# Reading a Binder Against a DUF306 Protein

## The starting design on its target

The target is a DUF306 domain-containing protein from Aeromicrobium, and the binder is a minibinder of 63 residues. Every structure and every binding outcome here is computed, not measured, so experiments would have to confirm them.

Target sequence: MVVALVVGTALAVGGCQGGSSHPAPSASSSPPTAHDATRAEVVGLWTAGRSSSRLPVQVELRADGGVSGSDGCNSFSGRRWSLDGDRVRLRGAPLTSLVACSTVPGQWLSESSSFRVEEGRLVALDRRHEPLGSLSRTSS

Starting binder sequence: MLILVIEIRPARSYREGQEVANEIRRRLGRHGVTPTSVNLVRDSEDDPIGKVIAVYWADHPIQ

How does the starting design sit? Its second strand runs alongside a target strand. The backbone of binder V38 hydrogen-bonds with the backbone of target L98, and the backbone of binder L40 does the same with target T96. The side chains of V38 and L40 both rest against L98, N39 lies against target L95, and V52, on the third strand, also reaches L98.

The binder's first helix covers the same region. Y14 hydrogen-bonds to target D71 and N74 and lies against T96, L98 and Q107. A21 touches L98, and the side chain of R25 hydrogen-bonds to L98's backbone. In the loop after the second strand, R42 sits against target P94. So L98 is the hub, a greasy residue approached from several sides. This design is our first template.

## The second strand and its loop

Q: Begin in the loop after strand 2. E45 is negatively charged and only grazes target G92. Which direction does binding move with E45R, which reverses that charge?

A: Nowhere, by prediction; it stays flat. R45 finds no lasting partner on the target. N39 gains contact with T96 while Y14 loses its own. Probably E45 had too little contact here for its loss to matter. The template stays as it was.

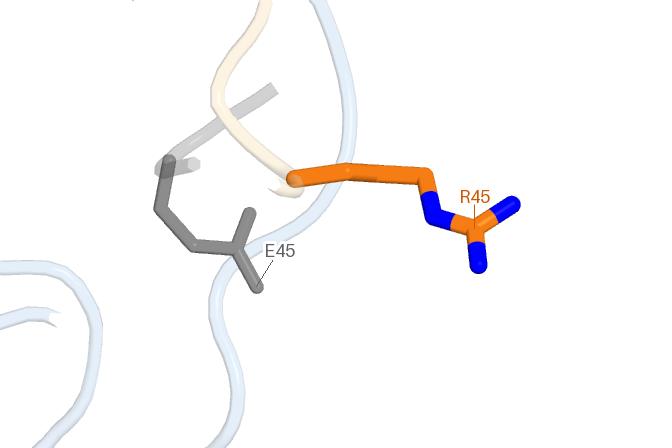
E45R, with the old binder laid onto the new pose: old side chain gray, new one orange, target residues blue, though none is close enough to be drawn. In every panel, a dashed line is a polar contact in that particular model; some don't hold up in repeat predictions, and the text doesn't count them.

Q: V41 is on strand 2, where it makes only faint contact with target P94 and L95. V41A trims it to a smaller nonpolar residue. Should V41A be avoided?

A: No, it is predicted to boost binding, and plainly. Yet A41 makes the same faint contacts, and Y14 even loses its touch on T96. The contacts do not explain the gain. V41A is carried forward, and the design bearing it is the new template.

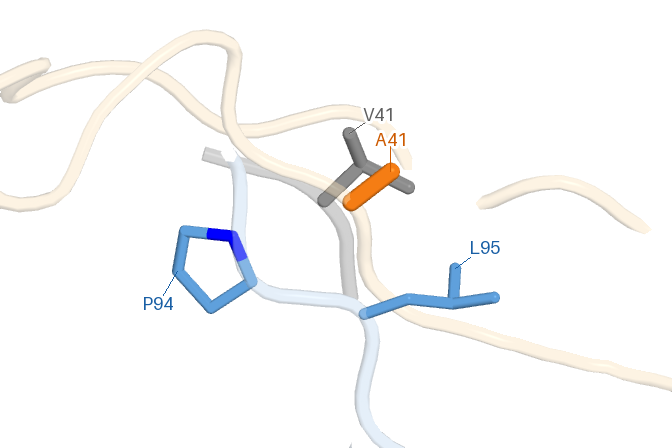
V41A beside target residues P94 and L95.

Q: R42 follows in the loop. Its backbone hydrogen-bonds with the backbone of target P94, and its side chain lies against that proline. Is R42Q, a swap to a shorter, uncharged side chain, expected to be affinity-enhancing or affinity-reducing?

A: Expected to be reducing, and by a large margin. The model no longer finds a placement it can trust, so there are no new contacts to read. A likely reason is that glutamine, being smaller, covers P94 less well. The template is kept.

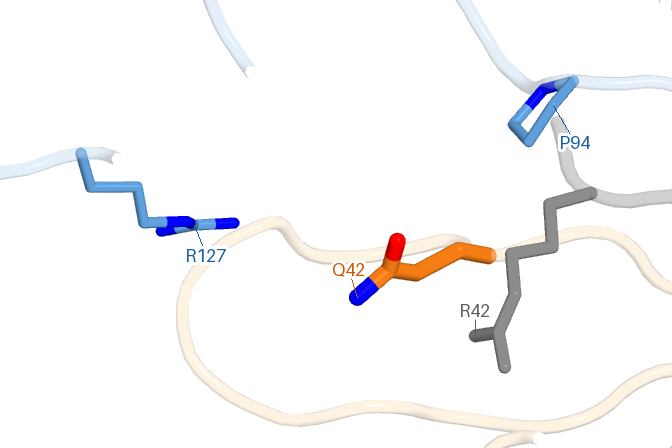
R42Q near target residues P94 and R127.

Q: L40, on strand 2, pairs its backbone with that of target T96 and presses its side chain on L98. Had the designers chosen L40T, would the binder have held onto the target more firmly?

A: No, far less firmly, according to the prediction. The variant has no dependable pose. Threonine is smaller and more polar than leucine, which probably suits greasy L98 poorly. The template is unchanged.

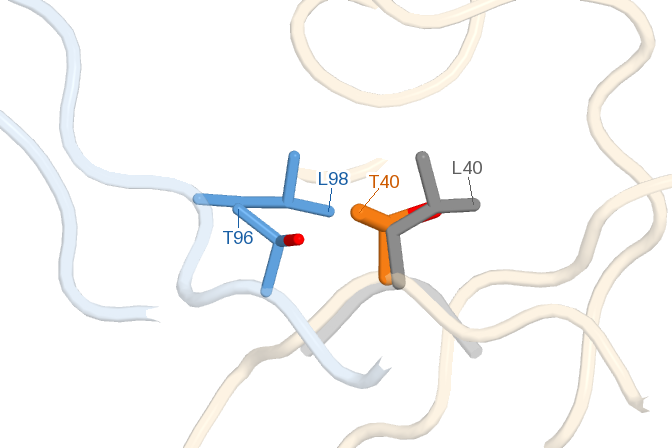
L40T laid onto the earlier design's pose, with target residues T96 and L98.

Q: Two positions earlier, V38 pairs backbone to backbone with target L98 and also touches its side chain. V38T keeps roughly the same size but adds a hydroxyl. Tell me, what does V38T do to affinity for the target?

A: It lowers it sharply, the model predicts, and the binding pose becomes unreliable. Since size hardly changes, the added polarity beside L98 is the likelier culprit. The template remains in place.

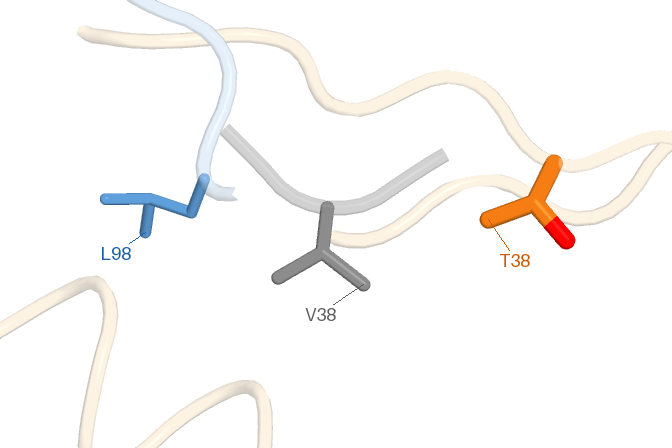
V38T laid onto the earlier design's pose, with target residue L98.

## The first helix and the neighboring loop

Q: Turn to helix 1. In the template, Q18 lies against target L98, and its side chain hydrogen-bonds to the backbone of V99. Q18V gives up that polar group. I need a binder at least as good as the template. Does the Q18V variant clear that bar?

A: Yes, it is predicted to match it. V18 now sits against target A100, while the backbone bond between V38 and L98 disappears. Perhaps the new nonpolar contact offsets the lost hydrogen bonds. A tie changes nothing, so Q18 stays in the template.

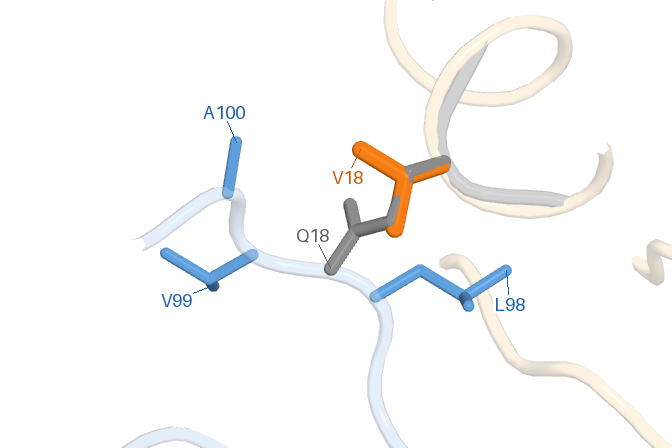
Q18V, with the old binder laid onto the new pose, near target residues L98, V99 and A100.

Q: Back to E45, now in the template that carries V41A. Here E45 forms a salt bridge with target R79 and rests on P94. Which direction does binding move with E45R this time?

A: Downward, by prediction, and clearly so. R45 has no stable contact with the target, and Q18 lets go of L98 as well. The likely reason is charge: glutamate attracts R79, whereas arginine repels it. In the starting design that salt bridge was absent, so there was less to lose. The template keeps E45.

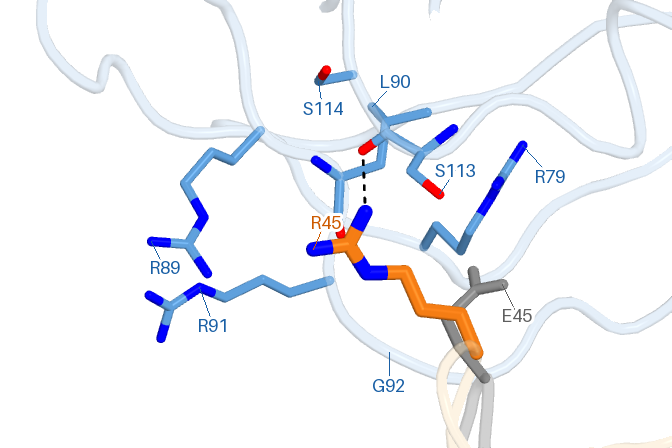
E45R near target residues R79, R89, L90, R91, G92, S113 and S114.

Q: D43, in the same loop, just brushes target A93. D43L replaces its negative charge with a greasy side chain. Should D43L be avoided?

A: Yes, binding is predicted to drop a long way, and the complex has no trustworthy arrangement. So slight a contact with A93 cannot account for so large a loss, and the other contacts suggest no cause. The template stands.

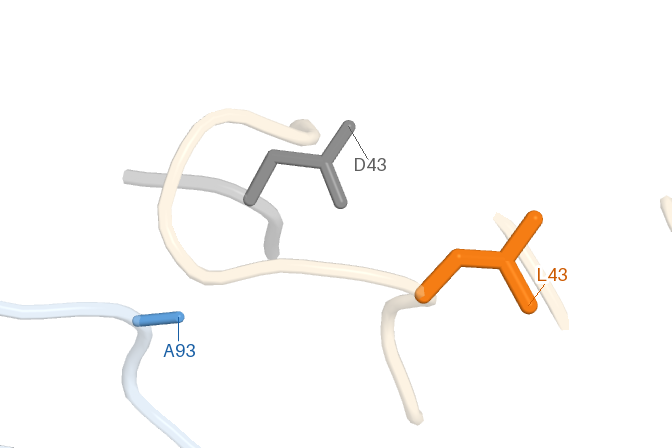
D43L laid onto the earlier design's pose, with target residue A93.

Q: On the helix, the template's Y14 hydrogen-bonds to target N74 and lies against L98. Y14W swaps one aromatic residue for a bigger one. Is Y14W expected to be affinity-enhancing or affinity-reducing?

A: Expected to be reducing, and severely. No convincing pose comes back. Tryptophan is bulkier and lacks tyrosine's hydroxyl, so either poor fit or a lost hydrogen bond may be to blame. Being aromatic is evidently not enough in this model. The template keeps Y14.

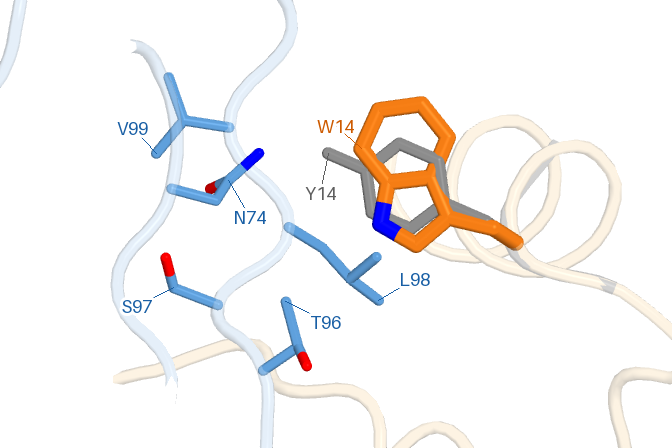
Y14W laid onto the earlier design's pose, with target residues N74, T96, S97, L98 and V99.

## The surroundings of L98 and P94

Q: L40 returns, still paired with the backbone of T96 and still against L98. L40V, unlike threonine, stays fully nonpolar and is just a little smaller. Had the designers chosen L40V, would the binder have held onto the target more firmly?

A: No, much less firmly, by prediction, and again the binding mode cannot be pinned down. As valine is nonpolar, polarity cannot be the whole story at this position; the lost bulk against L98 is the probable common thread. The template keeps leucine.

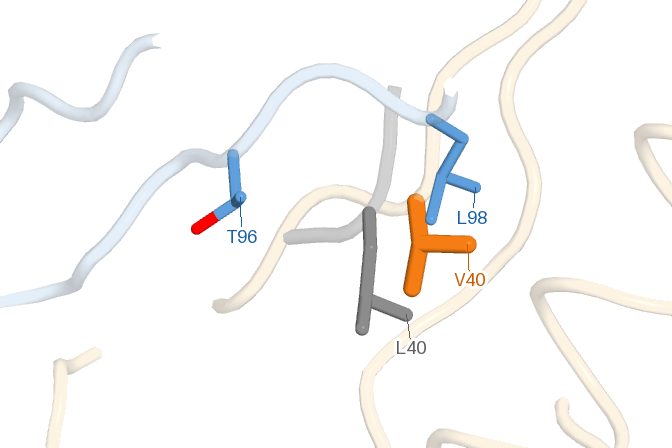
L40V laid onto the earlier design's pose, with target residues T96 and L98.

Q: R42 is also up again, with its backbone bond to P94 and its side chain resting there. R42E turns a positive charge negative. Tell me, what does R42E do to affinity for the target?

A: It lowers it drastically, in the model's estimate, and leaves no believable pose. Glutamate, like glutamine, is smaller than arginine, so weaker cover over P94 could explain both variants. The charge reversal may add to the harm, but this test cannot separate the two. The template is retained.

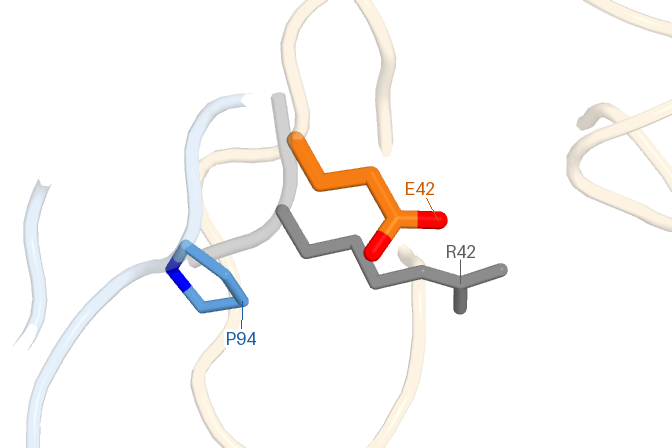
R42E laid onto the earlier design's pose, with target residue P94.

Q: Q18 still touches L98 and hydrogen-bonds to the backbone of V99. Q18N keeps the same chemical group on a shorter side chain. I need a binder at least as good as the template. Does the Q18N variant clear that bar?

A: No, it is predicted to fall plainly short. N18 makes only glancing contact with L98 and V99. The inference is about reach: the right group on too short an arm does little. The template keeps Q18.

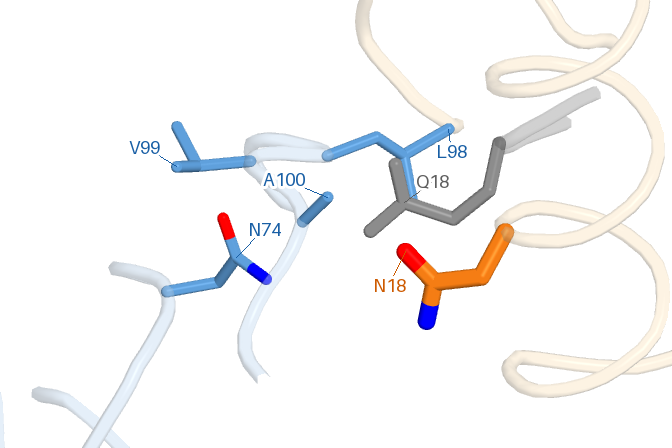
Q18N near target residues N74, L98, V99 and A100.

Q: Further along the helix, R25 uses its side chain to hydrogen-bond to the backbone of target L98. Which direction does binding move with R25F, an aromatic, nonpolar replacement?

A: Downward, and steeply, by prediction, with no pose worth trusting. Phenylalanine's side chain cannot form hydrogen bonds of that kind, so the link to L98's backbone is probably what is missed. The template keeps R25.

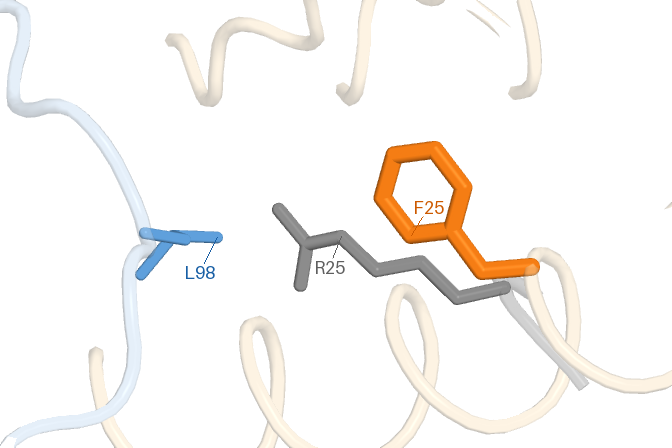
R25F laid onto the earlier design's pose, with target residue L98.

Q: D43 comes around once more, barely meeting A93. D43P installs a rigid residue in the loop. Should D43P be avoided?

A: Yes, a large drop in binding is predicted, and the model cannot place the variant with confidence. Proline's rigidity may disturb the loop, but leucine failed here without it, and the contacts settle nothing. The template keeps aspartate.

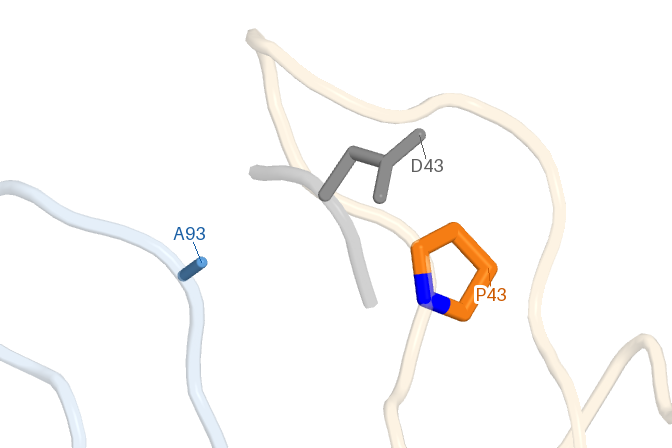
D43P laid onto the earlier design's pose, with target residue A93.

## The loop again, and the helix

Q: D46, later in the loop, has no lasting contact with the target. D46F offers a large aromatic ring in place of a charge. Is D46F expected to be affinity-enhancing or affinity-reducing?

A: Expected to be reducing, by a plain margin. F46 does find a partner, lying against target R127, but Q18 loses its contact with L98. Perhaps the exchange is a poor one, with the touch on R127 bought at the hub's expense. The template is not replaced.

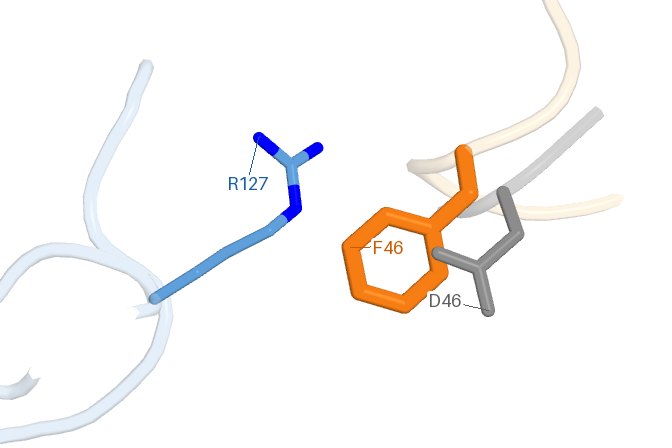
D46F near target residue R127.

Q: Consider R42 against P94 one more time. R42F removes the charge but keeps a large side chain. Had the designers chosen R42F, would the binder have held onto the target more firmly?

A: No, about as firmly as before, the model predicts. F42 keeps both the backbone bond with P94 and the contact with its side chain, and Y14 regains T96. Bulk over the proline therefore looks more important than positive charge. A tie leaves R42 in the template.

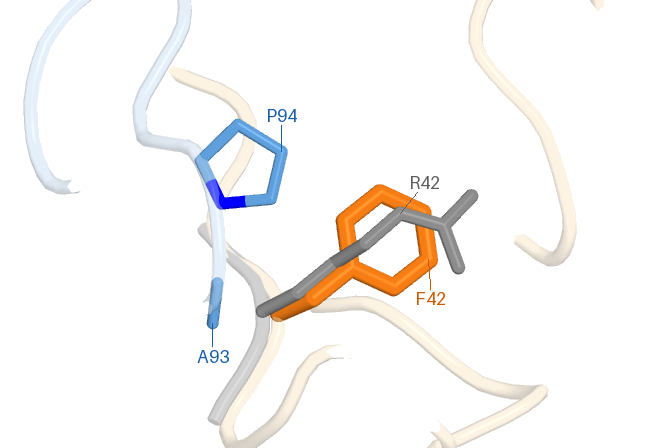
R42F, with the old binder laid onto the new pose, near target residues A93 and P94.

Q: Q18 touches L98 and bonds to V99's backbone, as before. Q18W puts a very large aromatic residue there. Tell me, what does Q18W do to affinity for the target?

A: It lowers it greatly, by prediction, and no secure pose survives. Tryptophan is probably too bulky for this spot, where the much smaller valine was tolerated. The template keeps glutamine.

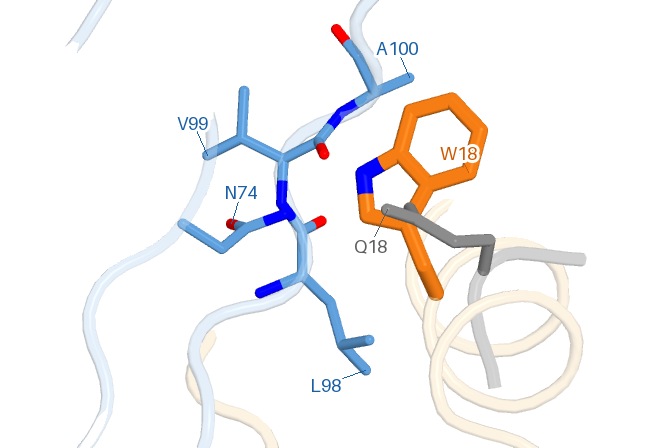
Q18W laid onto the earlier design's pose, with target residues N74, L98, V99 and A100.

## The first strand and the helix

Q: R9 is on strand 1 and has no steady contact with the target. R9L trades its charge for a greasy side chain. I need a binder at least as good as the template. Does the R9L variant clear that bar?

A: Yes, and it is predicted to surpass it plainly. L9 still has no steady contact of its own. Elsewhere, Y14 regains T96 and E45 reaches L90, while Q18 loses its hold on L98. Any benefit must be indirect, and the contacts do not show how it arises. R9L is carried forward, joining V41A in the new template.

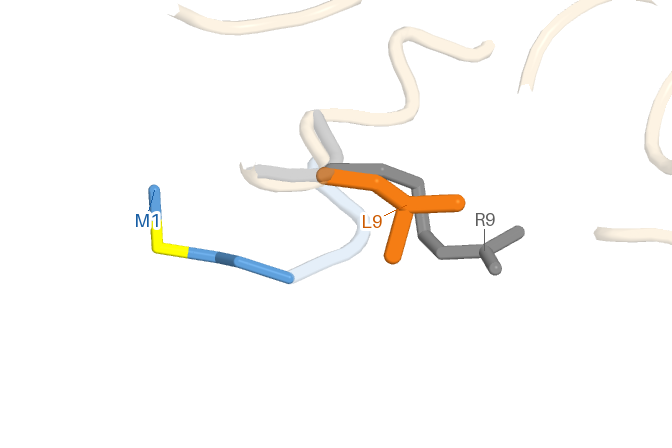
R9L, with the old binder laid onto the new pose, near target residue M1.

Q: In this newest template, Q18 only skims target L98, V104 and Q107. Q18R supplies a longer, positively charged side chain. Which direction does binding move with Q18R?

A: Upward, and by a large step, the model predicts. R18's side chain hydrogen-bonds to the backbone of target C101 and to Q107, and it lies against V104. Y14 also gains contact with D71. The likely reason is reach combined with hydrogen-bonding ability: asparagine was too short, and tryptophan had size without arginine's flexibility. Q18R is carried forward.

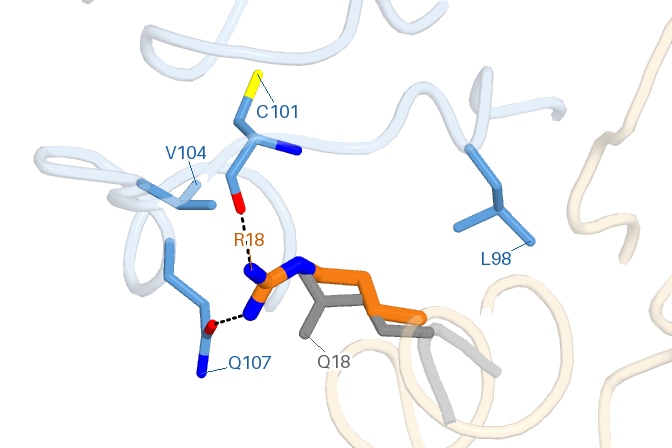
Q18R near target residues L98, C101, V104 and Q107.

## The finished interface

The best design overall is this last variant, which carries V41A, R9L and Q18R and is predicted to bind far better than the starting design.

Final binder sequence: MLILVIEILPARSYREGREVANEIRRRLGRHGVTPTSVNLARDSEDDPIGKVIAVYWADHPIQ

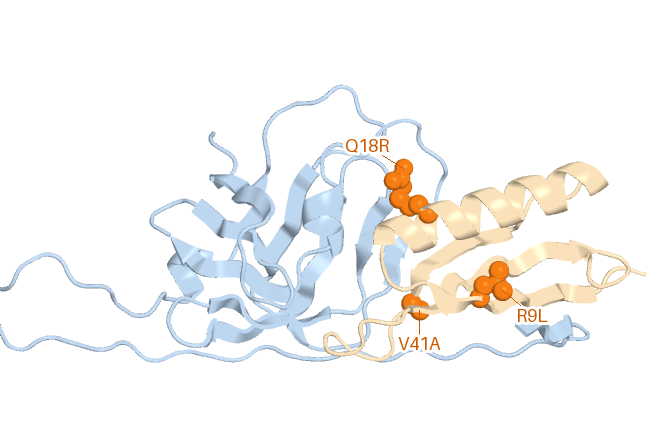
The whole final complex, with the target pale blue, the binder pale orange, and the side chains that differ from the start shown as orange spheres.

In its modelled pose, Y14 bonds to D71 and N74 and spreads over T96, L98, Q107, S110 and E111. E45 keeps its salt bridge with R79, and its backbone bonds with that of G92.

## What this target wants from a binder

The predictions favor a nonpolar grip on L98. Binder position 38 wants valine rather than threonine, and position 40 wants leucine's full size, since both threonine and valine fail there. Both residues also hold the strand pairing through their backbones.

On the helix, position 14 favors tyrosine over tryptophan, and position 25 favors a side chain that can hydrogen-bond to L98's backbone. Position 18 favors the long, hydrogen-bonding arginine. Valine only ties with glutamine there, asparagine is weaker and tryptophan is to be avoided. Arginine was tried only after V41A and R9L were in place, so its value without them is unknown.

In the loop, position 42 favors a large side chain over P94, either arginine or phenylalanine, and not glutamine or glutamate. Position 45 favors a negative charge once it can meet R79. Aspartate is best kept at 43, for reasons the contacts leave open, and at 46, where phenylalanine costs more than it brings.

Finally, V41A and R9L are favored although neither forms a notable new contact itself. Residues outside the main contacts can still matter, and a prediction can point to them without explaining why.